Client: This site on a phosphatidylinositol kinase from the FCB group mixes exposed hydrophobic side chains with polar and charged ones. How can a nanobody cover the former without depriving the latter of partners?

The target is: MRQAEIYRNGTLAGVITQYPEKRYEFRYTDEWFQNNALPAISLTLPKTQQVYQSDHLFPFFFNMLSEGVNRQLQARQLRIDEKDYFGLLIATAGADTIGAVTVKPLV

The starting nanobody is: QVQLQESGGGLVQPGSSLRLSCAASGFTLEKHLMAWVRQAPGKGPEWVSSIFIKFDIKWYATSVKGRFSISRDNPSKTLYLQMNSLRPEDSAVYYCAREDGDDGDDLGEYRGQGTQVTVSS

The two are predicted to dock like this:
């Protein structure tokens, strides 16, 4: 089981969890979910629901990964399987590279 | 200018099929995560399907898996949603949208005006 905190503009918005069975969960924090002034982190994860479950890495987080050859180079340099998308996410998405959302691994 | 224009909606009977189109302009469709989102009267937005065109990876909400299919035609910059076995609960305004990574808070400036789908006997 691997987890990461998801921050928007420096404020904790939610937690993504990868379970051993290739299942994913994203949960908005109570504070982020209940505050109608705060936006969803993605149009694919609307705040009409606090908890999302998927058999695949959610589209928003997949979109944060480097594309094509760059992802392959990163995977090789980090010694991570290039198809371990969650592993790549937590290893590379601590930088502010796509808008306001950053990812902080929970070891 | 980023512009998205949905079309192909209509009034149909349960069990029918429809194909929605989303014409894109002002950006490279291949480089972006694209999505279909729908909103029924009195309800919040519901995500339907996404495609990351460069990797040909597709996602579907549980409520539409096996009935809907997302696709694209890169030369014409057009995104499609094929909807089969339509049910009354599929009735909604359907929007295509570009997931910008920065701002996923609503159907903001990177979505079209929507196309109405009504499934009624």
């Amino acid at each position: 089981m691997r987890q990461a905190e998801i921050y928007r503009n420096g404020t904790l918005a939610g937690v993504i969890t990868q379970y051993p069975e290739k299942r994913y969960e994203f949960r908005y924090t109570d504070e982020w979910f209940q505050n109608n002034a705060l936006p969803a982190i993605s149009l694919t994860l609307p705040k009409t629901q606090q908890v999302y479950q998927s058999d695949h890495l959610f589209p928003f987080f997949f979109n944060m990964l480097s594309e094509g050859v760059n992802r392959q180079l990163q995977a090789r340099q980090l010694r991570i399987d290039e198809k371990d998308y969650f592993g790549l996410l937590i290893a590379t998405a601590g930088a502010d590279t796509i808008g306001a959302v950053t990812v902080k691994p929970l070891v | 200018q980023v512009q998205l224009q949905e079309s192909g909606g209509g009034l149909v009977q349960p069990g029918s099929s429809l194909r929605l189109s989303c014409a894109a302009s002002g950006f490279t469709l291949e480089k972006h995560l694209m999505a279909w989102v729908r909103q029924a009267p009195g309800k919040g937005p519901e995500w339907v399907s996404s495609i990351f065109i460069k990797f040909d990876i597709k996602w579907y909400a549980t409520s539409v898996k096996g009935r809907f299919s997302i696709s694209r035609d890169n030369p014409s910059k057009t995104l499609y949603l094929q909807m089969n076995s339509l049910r009354p609960e599929d009735s909604a305004v359907y929007y295509c949208a570009r997931e910008d990574g920065d701002d996923g808070d609503d159907l903001g400036e990177y979505r079209g005006q929507g196309t109405q789908v009504t499934v009624s006997s």

Consultant: Burying a polar group costs it its water, so each substitution has to suit its neighbours. All structures and binding effects here come from computation rather than experiment. Numbering is sequential along each chain, not by an antibody scheme.

Client: What does D105E in CDR3 do?

Consultant: Predicted affinity is about the same. D105 rests against target P39, while the longer glutamate only grazes target R8. The starting design remains the parent, the best so far, on which the next is built.

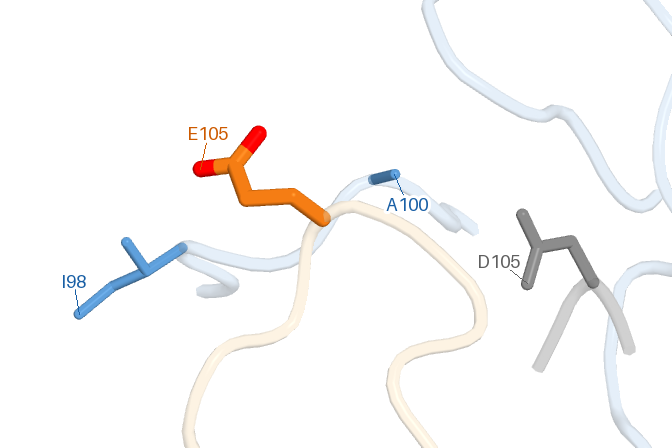
D105E near target I98 and A100, with the old binder laid onto the new pose, the old side chain gray, the new one orange and target residues blue. The close-ups each come from a single predicted structure, whose polar contacts are dashed; a bond that most other predictions lack is treated as absent in the text.

Client: And E99I, also in CDR3?

Consultant: It comes out ahead in the prediction and becomes the parent. E99 hydrogen-bonds to target S42 and touches target F60, whereas I99 merely brushes target N63. The pose shifts: binder P45 and I57 meet target L43 and H56 respectively, and binder S50 leaves target P59. Removing a partly buried charge may outweigh the lost hydrogen bond.

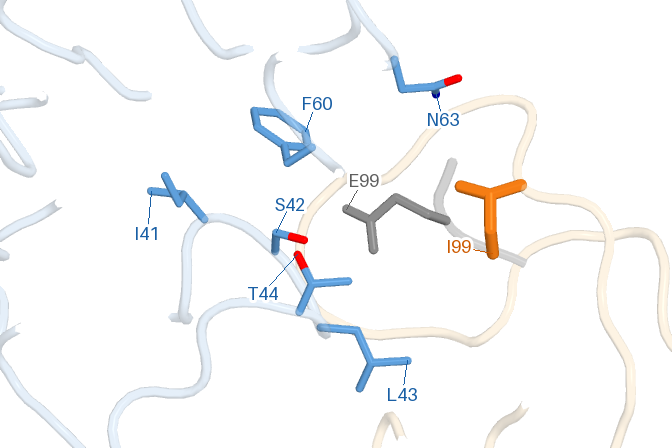
E99I with target S42, F60 and N63.

Client: What about L33K in CDR1?

Consultant: Predicted affinity is lower, so leucine stays. Lysine keeps the contact with target N63 and forms a salt bridge to target E67, but gives up target P59. Nonpolar cover for that proline seems worth more than a charge pair from this position.

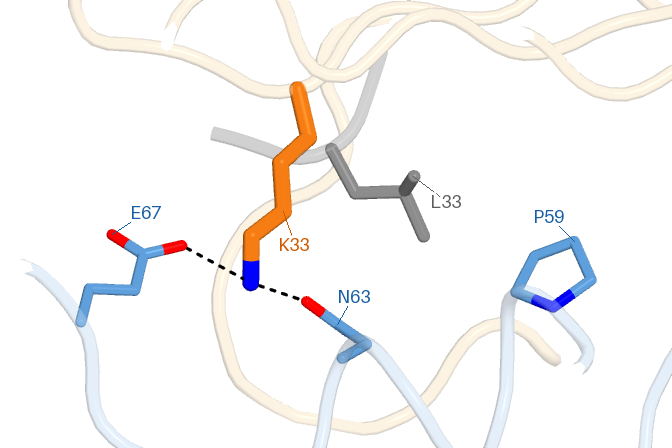
L33K with target P59, N63 and E67.

Client: How does L33N/F52I, spanning CDR1 and CDR2, fare?

Consultant: It falls far behind in the prediction and is dropped. N33 hydrogen-bonds to target N63 but leaves target P59, while position 52 trades target F62 and S66 for that proline. In the shifted pose, binder W59 loses its hydrogen bond to the target L57 backbone. This design alone cannot separate the two substitutions.

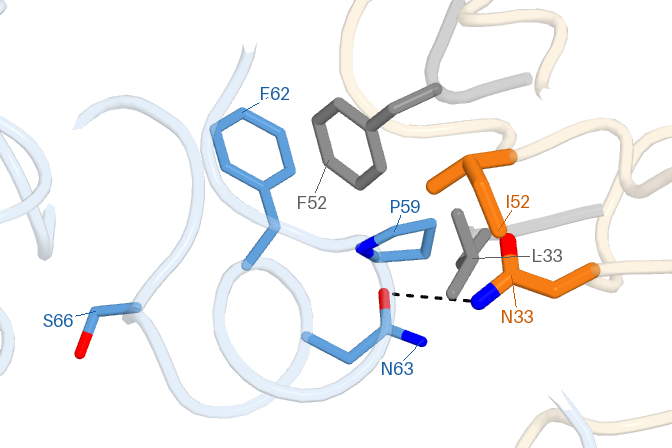
L33N/F52I with target P59, F62, N63 and S66.

Client: What happens with F55I in CDR2?

Consultant: The prediction is about level, and the parent stays. F55 touches target F62 and R71, of which isoleucine keeps only F62. Gains elsewhere, including a hydrogen bond from binder D102 to the target A100 backbone, may compensate.

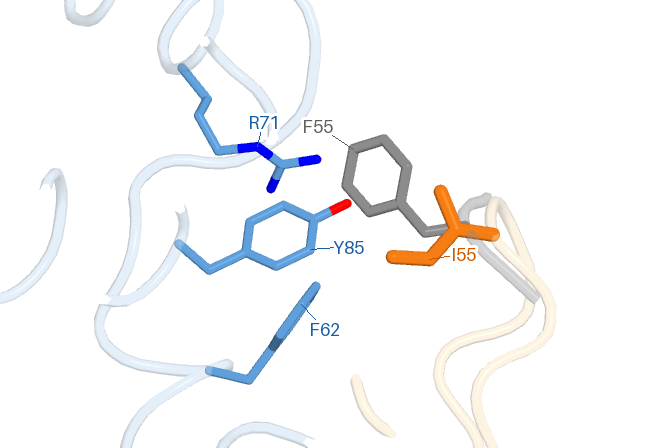
F55I with target F62, R71 and Y85.

Client: And F52I by itself?

Consultant: Predicted affinity is essentially unchanged, so it is not adopted. Although the pose moves, isoleucine holds on to target F62 while losing target S66. This suggests that the earlier large loss comes from L33N or from the combination.

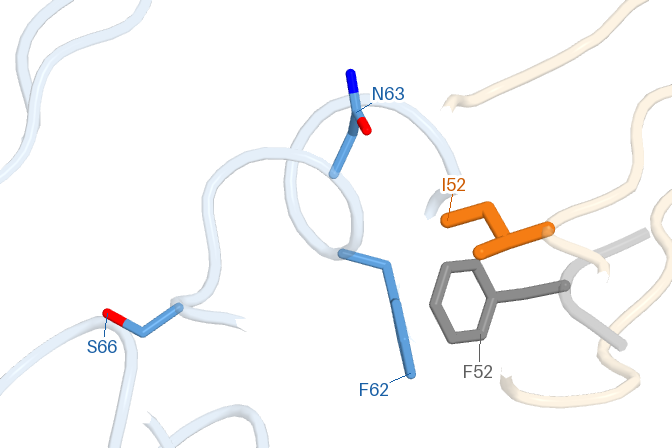
F52I with target F62, N63 and S66.

Client: What does D100E in CDR3 give?

Consultant: It roughly ties with the parent in the prediction and is left out. D100 only skims target N63 and E67, and glutamate finds no lasting partner, so there is apparently little to lose.

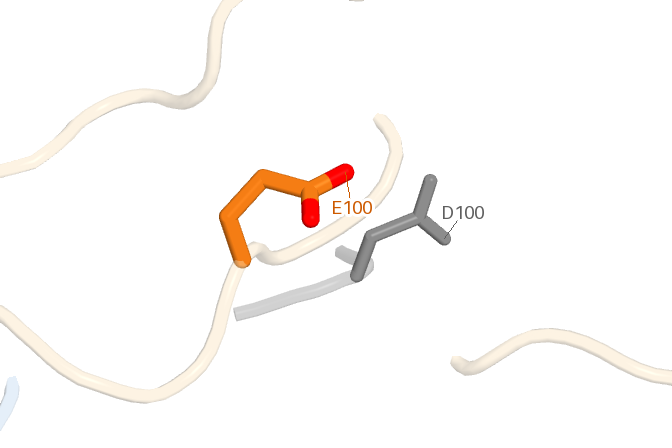
D100E, with no target residue close enough to draw.

Client: How about G104Y in the same loop?

Consultant: Predicted affinity hardly moves, and glycine stays. G104 lightly touches target A40 through L43. Tyrosine lies against target R8 and P39 and hydrogen-bonds to that arginine, while binder D103 gains a hydrogen bond to target S42. The contacts do not explain why these additions bring no benefit.

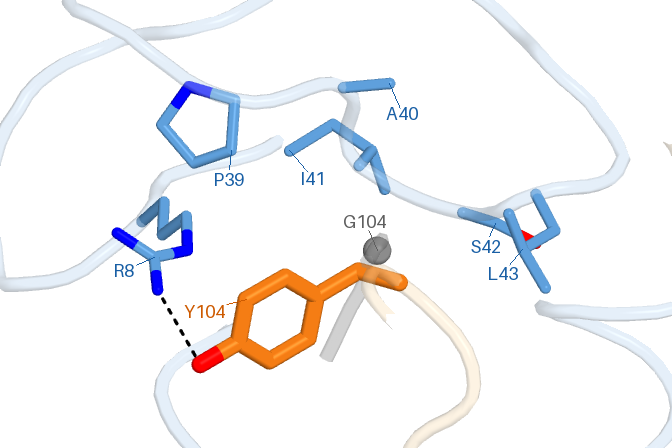
G104Y with target R8 and P39 through L43.

Client: What comes of F52Y/W59F in CDR2?

Consultant: Predicted affinity is far lower, so the parent stands. There, F52 touches target F62 and S66, and W59 covers target F58, P59 and F62 while hydrogen-bonding to the target L57 backbone. Phenylalanine is smaller and lacks tryptophan's NH donor, which could matter. However, the design cannot be placed reliably, and either substitution may contribute.

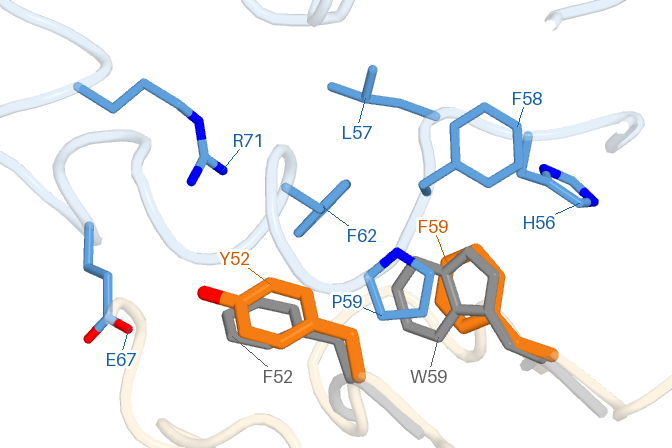
F52Y/W59F with target L57, F58, P59, F62 and E67.

Client: And F55P?

Consultant: It comes out about even in the prediction and is not kept. Proline retains target F62 and exchanges target R71 for Y85. Together with F55I, this suggests that position 55 accepts nonpolar side chains without needing an aromatic ring.

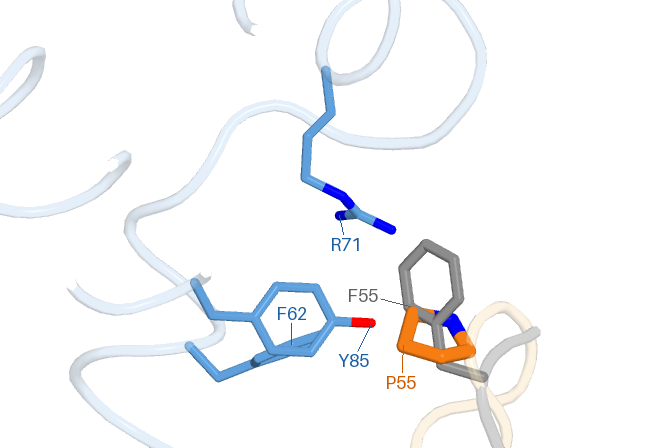
F55P with target F62, R71 and Y85.

Client: What about G101K/E109H in CDR3?

Consultant: Predicted affinity is higher, making this the parent. Where glycine scarcely reaches target N63, K101 lies against it and hydrogen-bonds to the target L65 backbone. The pose shifts, separating binder L33 from target P59 and binder P45 from target L43. Position 109 has no stable target contact before or after. Lysine is thus the likelier contributor, but it is not isolated, and both substitutions make an acidic loop less negative.

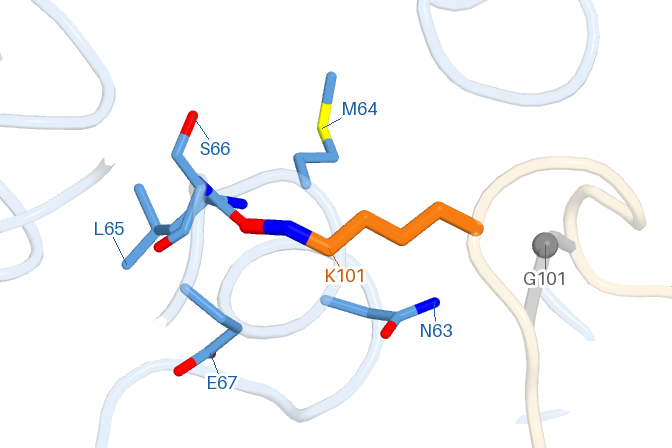
G101K with target N63, L65 and E67, the old binder laid onto the new pose.

Client: What does F52R do?

Consultant: This design comes out ahead in the prediction and takes over as parent. F52 touches target F62 and E67 beforehand. Arginine keeps the first contact and turns the second into a salt bridge, plausibly because its hydrocarbon stem suits the ring and its charged tip suits the acid. Binder K101 also gains a salt bridge to target E67 and a hydrogen bond to the target N63 backbone, while binder L33 regains target P59.

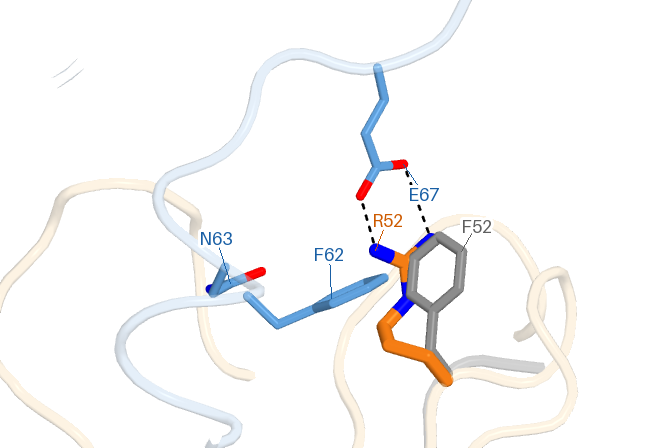
F52R with target F62, N63 and E67.

Client: And R52T/D106E, across CDR2 and CDR3?

Consultant: Predicted affinity is much lower, and neither is retained. Threonine still touches target F62 but loses the salt bridge. D106 fits against target S42 and L43, hydrogen-bonding to that serine and to the backbone of target L43 and T44. Glutamate holds none of this, perhaps because it is too long for the geometry. Binder L33 and F55 lose contacts too, and the loss cannot be assigned to one substitution.

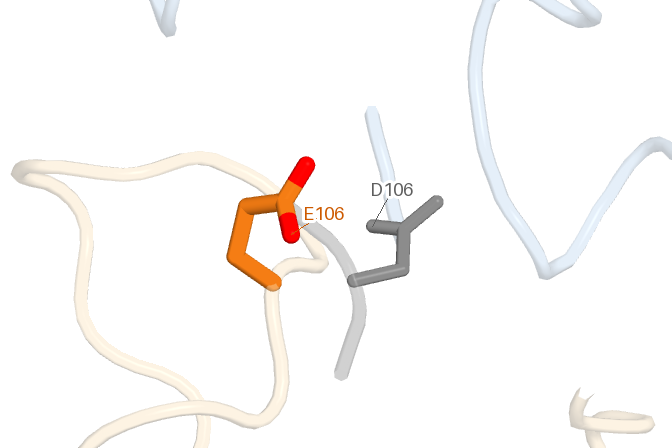
D106E, with the old binder laid onto the new pose and no target residue near enough to draw.

Client: How does G104M fare?

Consultant: The prediction shows no real change, so the parent stays. Glycine now faintly touches target F60, and methionine makes no persistent contact. As with tyrosine, extra bulk here seems to add nothing.

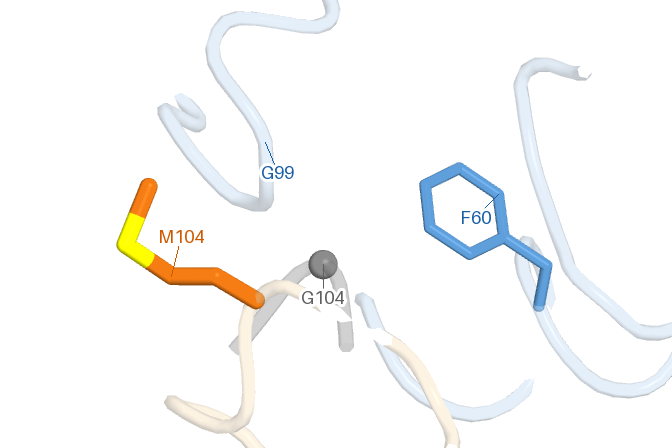
G104M with target F60 and G99.

Client: What about I57L/W59K in CDR2?

Consultant: It lands far behind in the prediction and is discarded. In the parent, I57 and W59 both touch target H56 and F62, and W59 also spans target L57 through P59. The new design has no trustworthy pose to inspect. A charge in place of a broad ring may suit this patch poorly, though I57L could contribute.

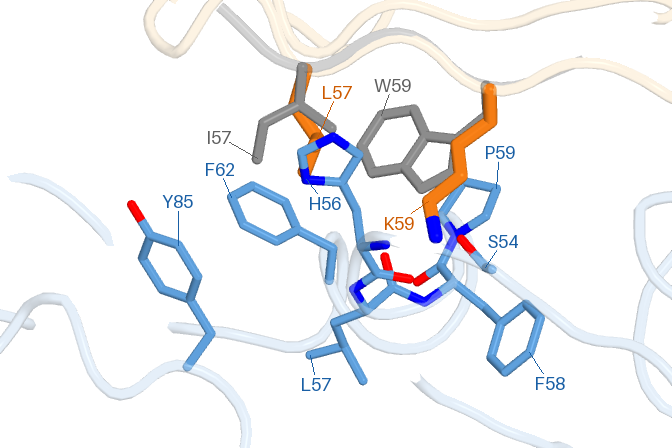
I57L/W59K laid onto the earlier design's pose, with target H56 through P59 and F62.

Client: And W59M/D102W, in CDR2 and CDR3?

Consultant: Predicted affinity is far lower, leaving the parent in place. D102 has no steady partner to lose, whereas methionine cannot reproduce the flat face or side-chain hydrogen bond of W59. That points toward position 59, but the pose is uncertain and a bulky W102 could also interfere.

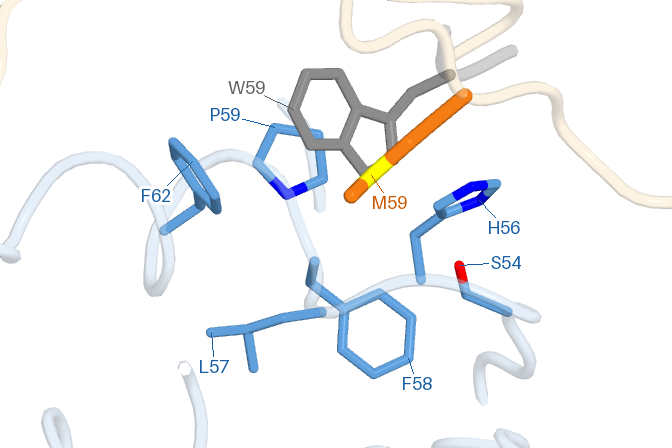
W59M with target H56 through P59 and F62.

Client: What does L107V in CDR3 do?

Consultant: It is about level in the prediction, so leucine remains. L107 sits against target L43, which the shorter valine hardly reaches. That contact appears to contribute little.

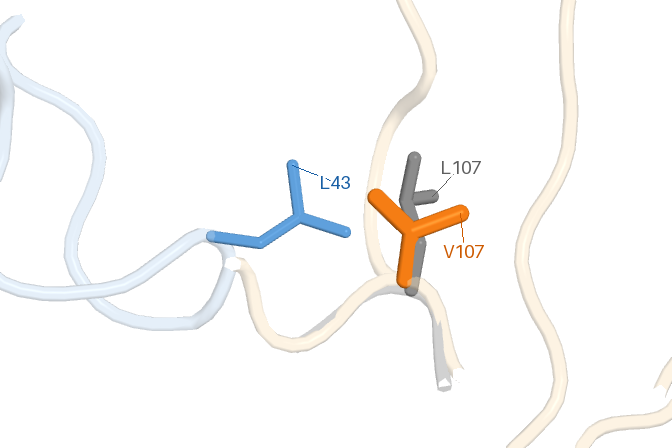
L107V with target L43.

Client: Which design is best overall?

Consultant: The one carrying F52R/E99I/G101K/E109H. Its predicted affinity is far higher than the starting design's, and its interface is modelled with confidence.

Its sequence is: QVQLQESGGGLVQPGSSLRLSCAASGFTLEKHLMAWVRQAPGKGPEWVSSIRIKFDIKWYATSVKGRFSISRDNPSKTLYLQMNSLRPEDSAVYYCARIDKDDGDDLGHYRGQGTQVTVSS

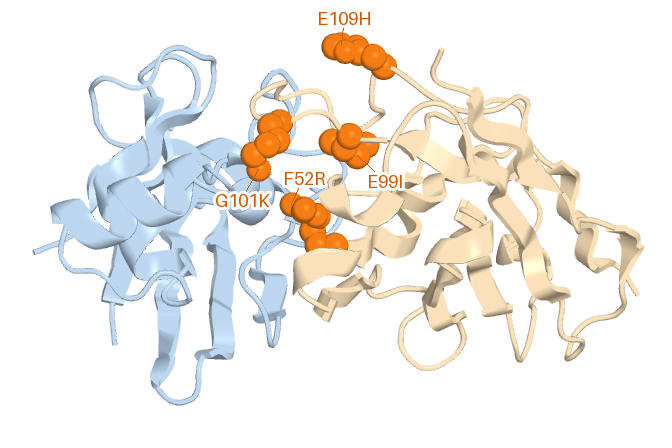
The final complex, with the target pale blue, the binder pale orange and side chains that differ from the start as orange spheres.

Client: So what does this target want from a binder?

Consultant: The predictions favor nonpolar cover over target P59 and F62, supplied by binder L33, F55, I57 and W59, with the tryptophan also hydrogen-bonding to the target backbone. Beside that patch, they favor long positive side chains at binder 52 and 101, facing target E67. At binder 99, isoleucine is preferred to glutamate, and the short aspartate at binder 106 appears to fit target S42 through T44.

They argue against lysine, and probably asparagine, at binder 33. Replacing binder W59 or lengthening D106 also looks risky, though that evidence comes only from paired substitutions. Binder positions 55, 100, 104, 105 and 107 tolerate the substitutions tried, with no predicted gain.